The surface this nanobody covered was a patch of beta strands and neighbouring loops on the Ig-like V-type domain of matrix remodeling-associated protein 8, from Xenopus laevis. Structures and outcomes alike were computed rather than measured, with each mutation judged by how a model rated the predicted interface.

The target's sequence was: PESVVVSVTNISTHVGDQGFLTCESYRMVWTQDNLMDRQRVVHWDLYNSQGVYRGERLLDMFSAGEQRIYKDYNQRRISVSESAFQDGNFSLVIKDVSMIDQGLYSCNLHHHYCHLDETVRVQLNIT

The starting nanobody, a VHH, was: DVQLQASGGGSVQAGGSLRLSCVASQNIDSFLMMGWYRQVPGSQRERVALITINGIIYAGSVEGRFTISRDNAKNSIYLQMNNLKPEDSAVYYCRALGDSAYWGQGTQVTVSS

In silico complex, binder last:
Amino acid sequence: PESVVVSVTNISTHVGDQGFLTCESYRMVWTQDNLMDRQRVVHWDLYNSQGVYRGERLLDMFSAGEQRIYKDYNQRRISVSESAFQDGNFSLVIKDVSMIDQGLYSCNLHHHYCHLDETVRVQLNIT
Amino acid sequence: DVQLQASGGGSVQAGGSLRLSCVASQNIDSFLMMGWYRQVPGSQRERVALITINGIIYAGSVEGRFTISRDNAKNSIYLQMNNLKPEDSAVYYCRALGDSAYWGQGTQVTVSS
Repeated sequence: PESVVVSVTNISTHVGDQGFLTCESYRMVWTQDNLMDRQRVVHWDLYNSQGVYRGERLLDMFSAGEQRIYKDYNQRRISVSESAFQDGNFSLVIKDVSMIDQGLYSCNLHHHYCHLDETVRVQLNIT
Repeated sequence: DVQLQASGGGSVQAGGSLRLSCVASQNIDSFLMMGWYRQVPGSQRERVALITINGIIYAGSVEGRFTISRDNAKNSIYLQMNNLKPEDSAVYYCRALGDSAYWGQGTQVTVSS
């Protein structure tokens, strides 16, 4: 079965340091290296710990190489490797973290035609 | 260009121990992550143990039995594997993530019952 596997990792980092939020999959459905298509996408979302809210979309990256970062203050601050769909590393790097970055992050790998999802969750604690 | 050299694999009876080593050709202080992955034929590589800038992560199937460690002076990471099971048989790969992603060549671990 191609069902989603969900795990939650807790990490901590100090204000001003760099966060490395691990999200990896080496399944061939995600990493077949000659595909320049738009069928696969990674989404990174943040769910803050205060109040009831919908998740905040931080970043999308399509297998064709297109990337969108949704907030201006993140444009030079967050990244996912440009080779993610070749090497299976979809991890999010956050530079210069602050208390606003604290929360539950969701990395969702989605395949348009197969309706496959794989989700990894990371709790980031800022100290 | 970073070279990663993995070693320490071998054959062992179930319940035994092995220690894997991975030596980098450069200083490892700047890497965001180094770690161990494993692969059996016909399957994808799976994460075993990682040292990241934010802590150590183990796969659930190895937690309590395997210990990853790091020696910056020797540009090396290690995987101490205790209480080995036949299910742990695989080719083990070292990986590093910095500016780019790097893989070492594998080292075979075979655990017989």

Residues are numbered sequentially along each chain, without an antibody scheme. At the outset, the target's strand residue Phe20 lay against the binder's Leu32 and Met33 in CDR1, Thr52 and Ile53 in CDR2, and Leu97 in CDR3. The target's loop residues Glu24, Tyr26 and Arg27 met the binder's framework, while Arg95 in CDR3 reached the target's Tyr26 and Asp87. Each step mutated the incumbent, the best design up to that point.

The first step paired L97T with A101V in CDR3, and predicted binding was weaker. Leu97 had rested against the target's Phe20 and Asn89, and Ala101 had grazed its Asp87. The model could not place the variant reliably. Threonine may have offered too little hydrophobic surface, or valine too much bulk, but the two effects could not be separated.

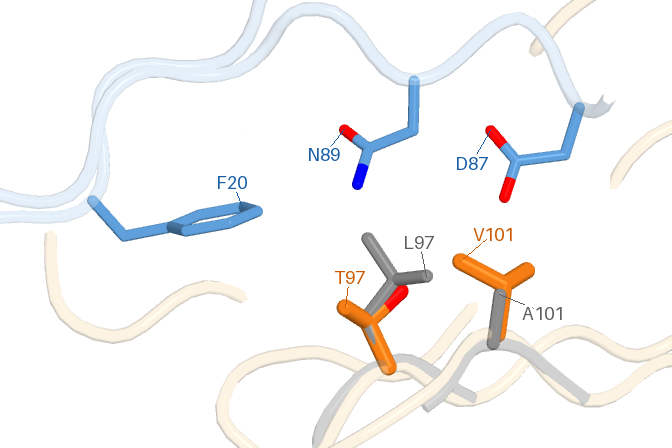
L97T and A101V laid onto the earlier pose, with old side chains gray, new ones orange, and the target's Phe20, Asp87 and Asn89 blue. Throughout, dashed lines are the polar contacts of just the one model drawn; some don't hold up in repeat predictions, and the text doesn't count them.

Next came I57E in CDR2, which ranked worse. Ile57 had leaned on the target's Thr9, and with glutamate there the binding position became uncertain. A charge was probably a poor substitute for that nonpolar contact.

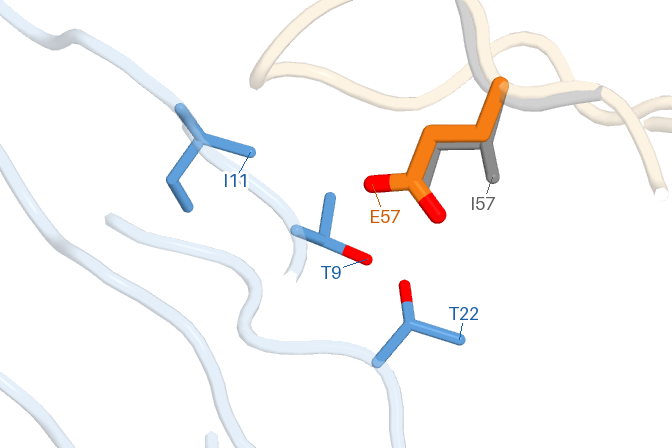
I57E laid onto the earlier pose, near the target's Thr9, Ile11 and Thr22.

With L50T and R95I together, computed binding went down sharply. Leu50 in CDR2 had only brushed the target's Thr22 and Glu24, whereas Arg95 had hydrogen-bonded to Tyr26 and the Asp87 backbone and formed a salt bridge with Asp87. No dependable pose emerged. Isoleucine could supply none of those polar interactions, though the pairing left the blame unassigned.

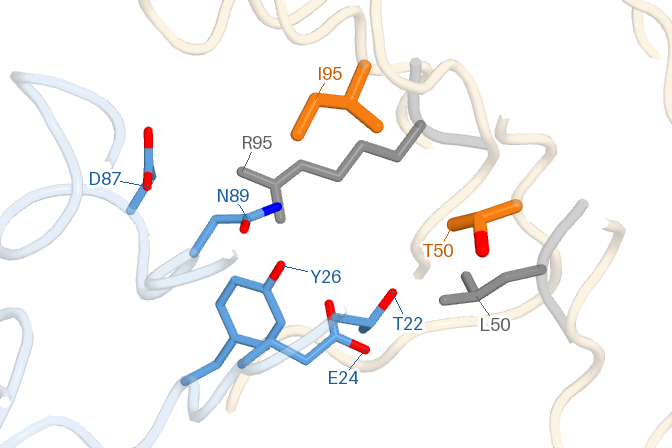
L50T and R95I beside the target's Thr22, Glu24, Tyr26 and Asp87.

The following step combined L32Y and M33L in CDR1, and predicted binding was much stronger. Tyr32 kept leucine's contact with the target's Phe20 and extended to Val93, while Leu33 stayed against Phe20 as methionine had. Elsewhere, the binder's Arg47 gained a hydrogen bond to Thr9, Ala101 settled against Asp87, and Thr52 left Phe20. The pair plausibly fitted better around the target's aromatic ring, and this design became the incumbent.

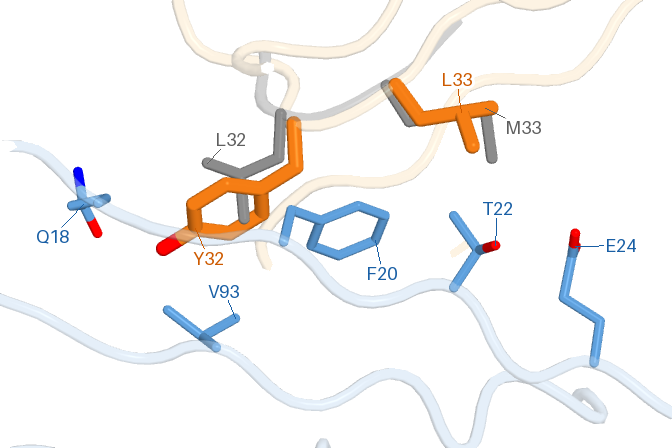
L32Y and M33L with the target's Gln18, Phe20 and Val93.

A101S, in CDR3, was predicted to weaken binding. Alanine had sat snugly against the target's Asp87, but serine hardly reached it. The binder also lost the hydrogen bonds from Arg95 to the Asp87 backbone and from Arg47 to Thr9. Even an added hydroxyl seemed to disturb this close fit.

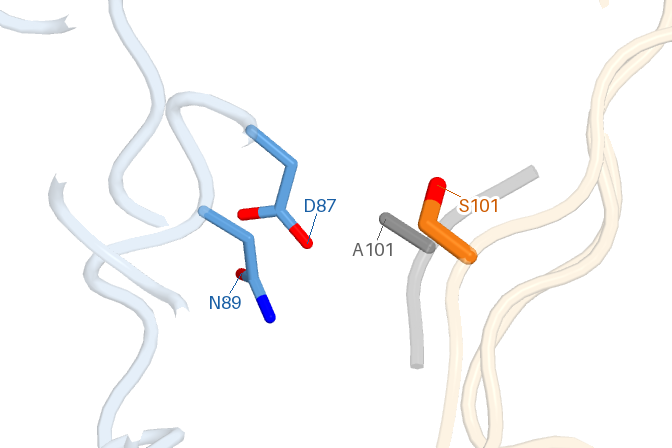
A101S next to the target's Asp87 and Asn89.

Back in CDR1, Y32F ranked far worse. Phenylalanine still touched the target's Phe20 and Val93, although the binder's Leu97 came away from Phe20 and Arg47 lost its bond to Thr9. The missing hydroxyl evidently mattered to the model, but it had shown no hydrogen bond to the target, so the contacts did not fully explain the drop.

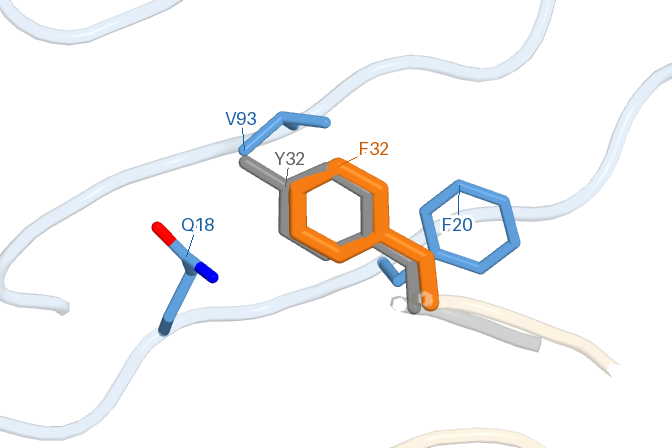
Y32F with the target's Gln18, Phe20 and Val93.

R95K made the nanobody much less likely to bind, by the model. In the incumbent, Arg95 now formed its salt bridge with the target's Glu24, while lying against Tyr26 and hydrogen-bonding to the Asp87 backbone. Lysine kept the charge, yet gave no trustworthy pose. Arginine's longer reach and broad guanidinium group were probably needed to span these partners.

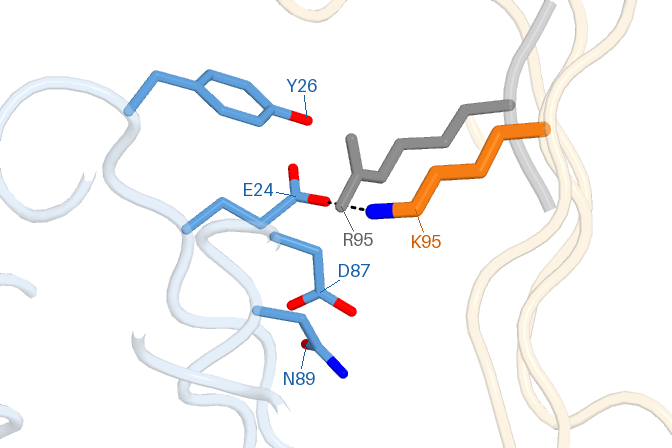
R95K among the target's Glu24, Tyr26, Asp87 and Asn89.

Then L33W was tried with D99Q, and computed binding fell steeply. Leu33 had pressed against the target's Phe20, while Asp99 in CDR3 had only skimmed Ser81. The variant's placement was unresolved. Tryptophan might have crowded Phe20, but a contribution from the glutamine could not be excluded.

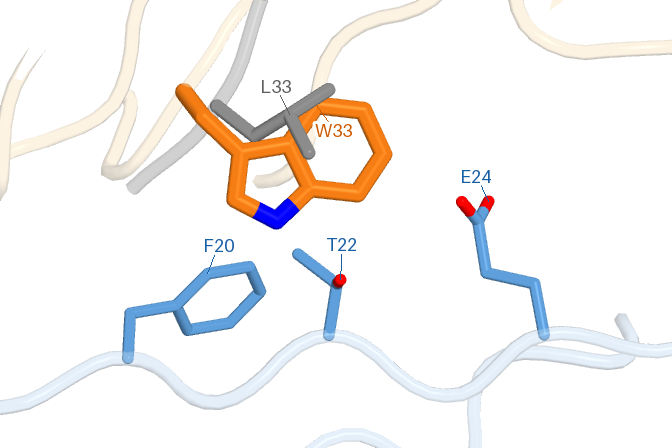
L33W laid onto the earlier pose, near the target's Phe20, Thr22 and Glu24.

L97I, in CDR3, was predicted to strengthen binding. Isoleucine touched the same target residues as leucine, Phe20 and Asn89, while the binder's Arg47 exchanged its hydrogen bond to Thr9 for a salt bridge with Glu24. Branching closer to the backbone may have seated the loop better while preserving its hydrophobic surface. This variant took over as the incumbent.

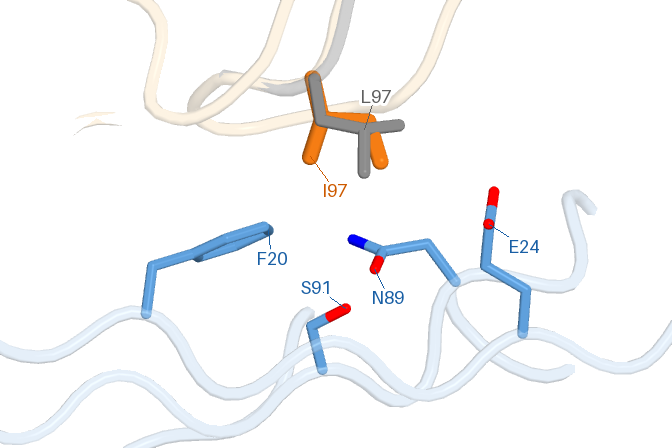
L97I with the target's Phe20, Glu24 and Asn89.

After L33V in CDR1, predicted binding was far weaker. Leu33 had reached the target's Phe20, and with valine the model found no convincing arrangement. Since methionine and leucine had both made that contact, valine was probably too short.

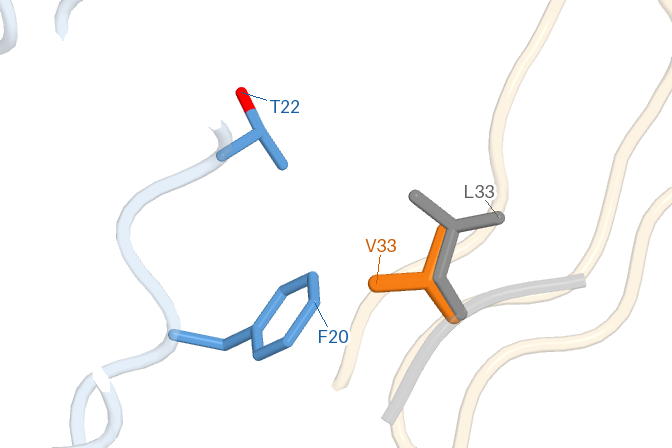
L33V laid onto the earlier pose, beside the target's Phe20 and Thr22.

With S100R in CDR3, computed binding went up. Serine had lightly touched the target's Ser83, and arginine grazed both Ser83 and Asp87, while the binder's Arg95 lost its hydrogen bond to Tyr26. A positive charge near Asp87 may have helped, but no salt bridge appeared there, and such faint contacts explained little. The mutation was carried forward in the new incumbent.

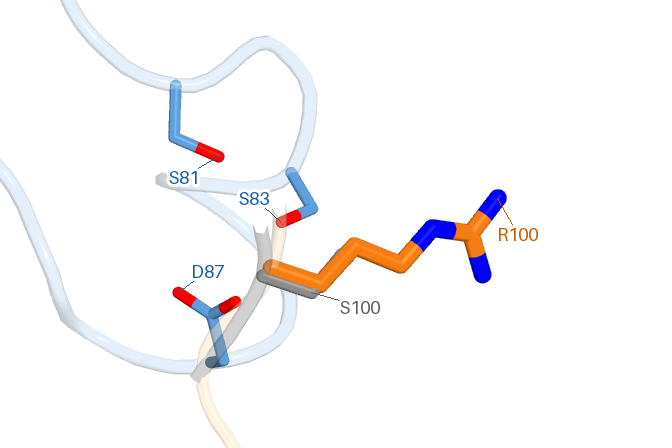
S100R near the target's Ser81, Ser83 and Asp87.

The CDR2 mutation I53N ranked far worse. Ile53 had lain across the target's Gln18 and Phe20, and the asparagine variant could not be positioned with any certainty. A polar amide presumably made a poor cover for the phenyl ring.

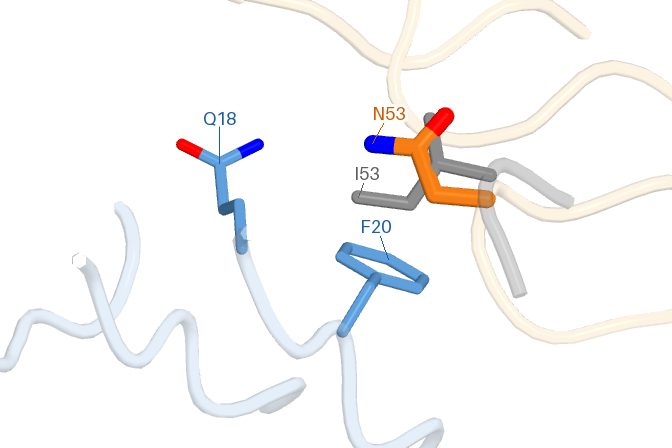
I53N beside the target's Gln18 and Phe20.

I97H was predicted to weaken binding greatly. Ile97 had nestled against the target's Phe20 and Asn89, and histidine left the pose in doubt. Its flat, polar ring apparently could not fill a space that had accepted the aliphatic leucine and isoleucine.

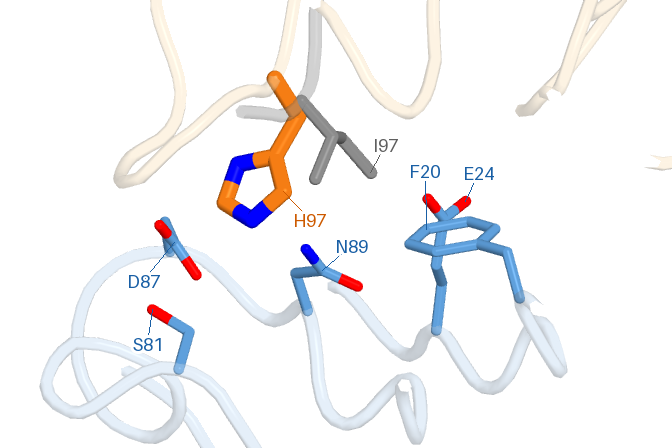
I97H with the target's Phe20, Asp87 and Asn89.

Under R95G, computed binding dropped a long way. Arginine's salt bridge to the target's Glu24 and hydrogen bond to the Asp87 backbone both vanished, and glycine made no consistent contact in their place. The framework's Tyr37 also lost its contact with the target's Tyr26, suggesting that the arginine helped to seat its neighbours.

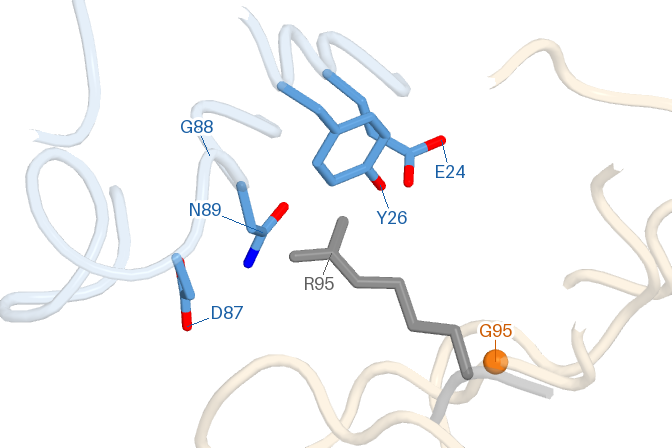
R95G among the target's Glu24, Tyr26, Asp87 and Gly88.

R95I, this time alone, left the design much less likely to bind, by the model. Isoleucine could not reproduce the polar links to the target's Glu24 and Asp87, and no reliable complex was predicted. In this background, the mutation was harmful without the L50T that had earlier accompanied it.

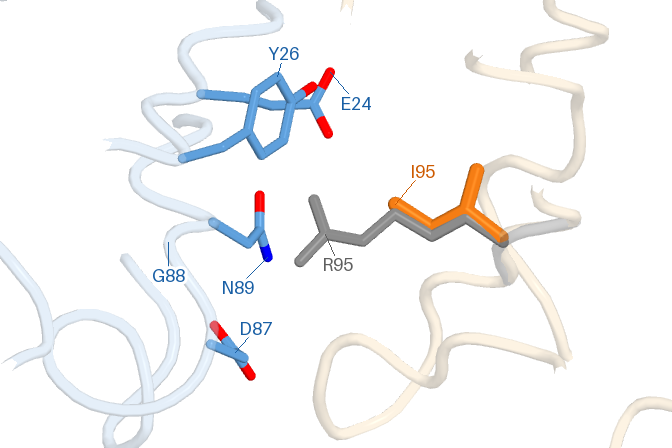
R95I laid onto the earlier pose, near the target's Glu24, Tyr26 and Asp87.

For A101K, predicted binding was much weaker. Ala101 had been tucked against the target's Asp87, hydrogen-bonding to it through the binder's backbone. Lysine might have seemed a natural partner for aspartate, but the model reached no firm pose. There was probably too little room for it.

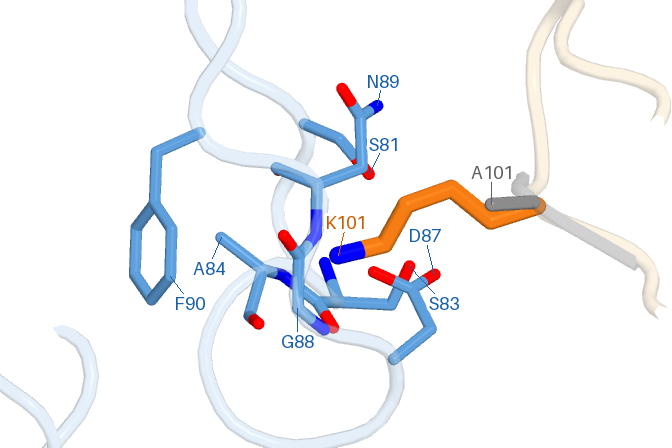
A101K laid onto the earlier pose, near the target's Ser83, Asp87 and Asn89.

N54S, in CDR2, ranked worse. Asn54 had touched the target's Ile11 and Gly19 and hydrogen-bonded to Thr13 and the backbone of Gln18 and Phe20. Serine retained the links to Ile11, Thr13 and Phe20 but lost Gly19 and Gln18. Its short hydroxyl seemed to do only part of the amide's job.

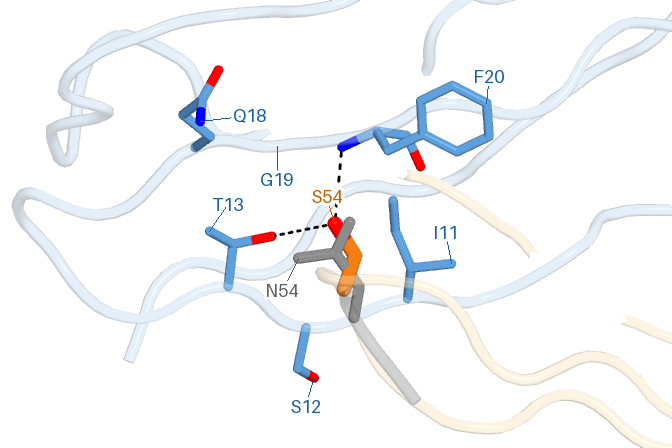
N54S with the target's Ile11, Thr13, Gln18, Gly19 and Phe20.

R95W was predicted to weaken binding severely. Where arginine had bridged the target's Glu24 and the Asp87 backbone, tryptophan yielded no credible placement. Like the other replacements here, it lacked the guanidinium group that appeared to tie those loops to the binder.

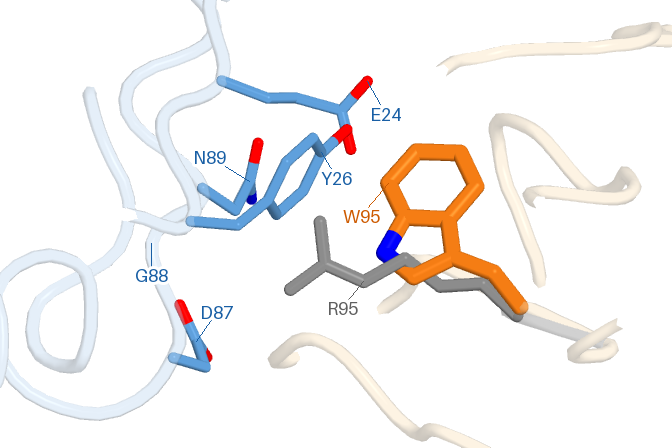
R95W laid onto the earlier pose, among the target's Glu24, Tyr26 and Asp87.

With A101F, computed binding went down heavily. Phenylalanine still touched the target's Asp87, but the backbone hydrogen bond alanine had made was gone. The binder's Arg95 regained its contact and hydrogen bond with Tyr26, while Arg47 lost a hydrogen bond to Thr22 and Asp99 lost its backbone bond to Ser81. The bulky ring may have pushed CDR3 out of place.

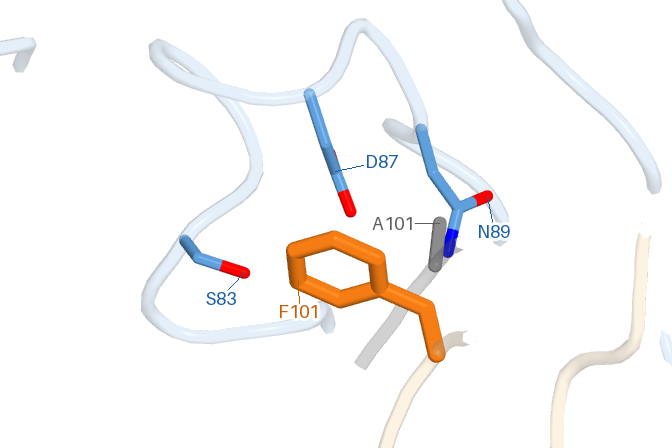
A101F beside the target's Ser83, Asp87 and Asn89.

The best design overall was therefore the incumbent carrying L32Y, M33L, L97I and S100R. It ranked far better than the starting nanobody, and the model was confident in its interface.

Its sequence was: DVQLQASGGGSVQAGGSLRLSCVASQNIDSFYLMGWYRQVPGSQRERVALITINGIIYAGSVEGRFTISRDNAKNSIYLQMNNLKPEDSAVYYCRAIGDRAYWGQGTQVTVSS

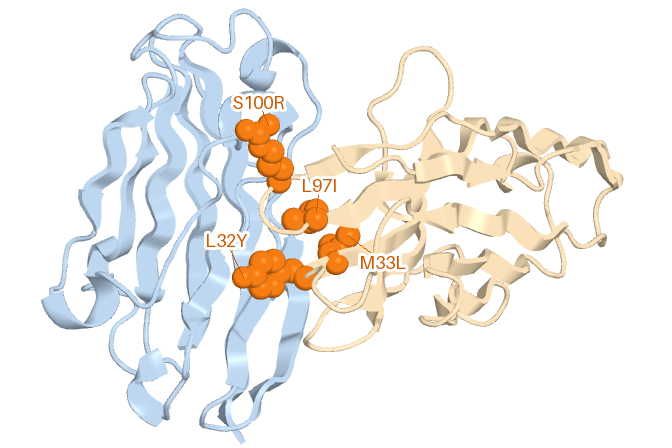
The whole final complex, with the target pale blue, the binder pale orange, and side chains that differ from the start as orange spheres.

What the predictions favored against this target was, first, a closely fitted hydrophobic collar around its Phe20. On the binder, that meant tyrosine rather than phenylalanine at 32, leucine at 33, and isoleucine at 53 and 97. Shortening residue 33 or putting polar groups at 53 or 97 was disfavored. Nearby, the model preferred Asn54 for bonding to the target's backbone, and Ile57 over an acidic residue against its Thr9.

The predictions also favored arginine at binder position 95, linking the target's Glu24 to the Asp87 backbone, and even lysine was no substitute. The framework's Tyr37 and Arg47 joined it at Glu24, with Tyr37, Arg45 and Trp103 covering the target's Tyr26, though these were never varied. Beside the target's Asp87, a positive charge was welcome at the lightly engaged position 100, while position 101 was best kept a small, nonpolar alanine, with added bulk or polarity avoided.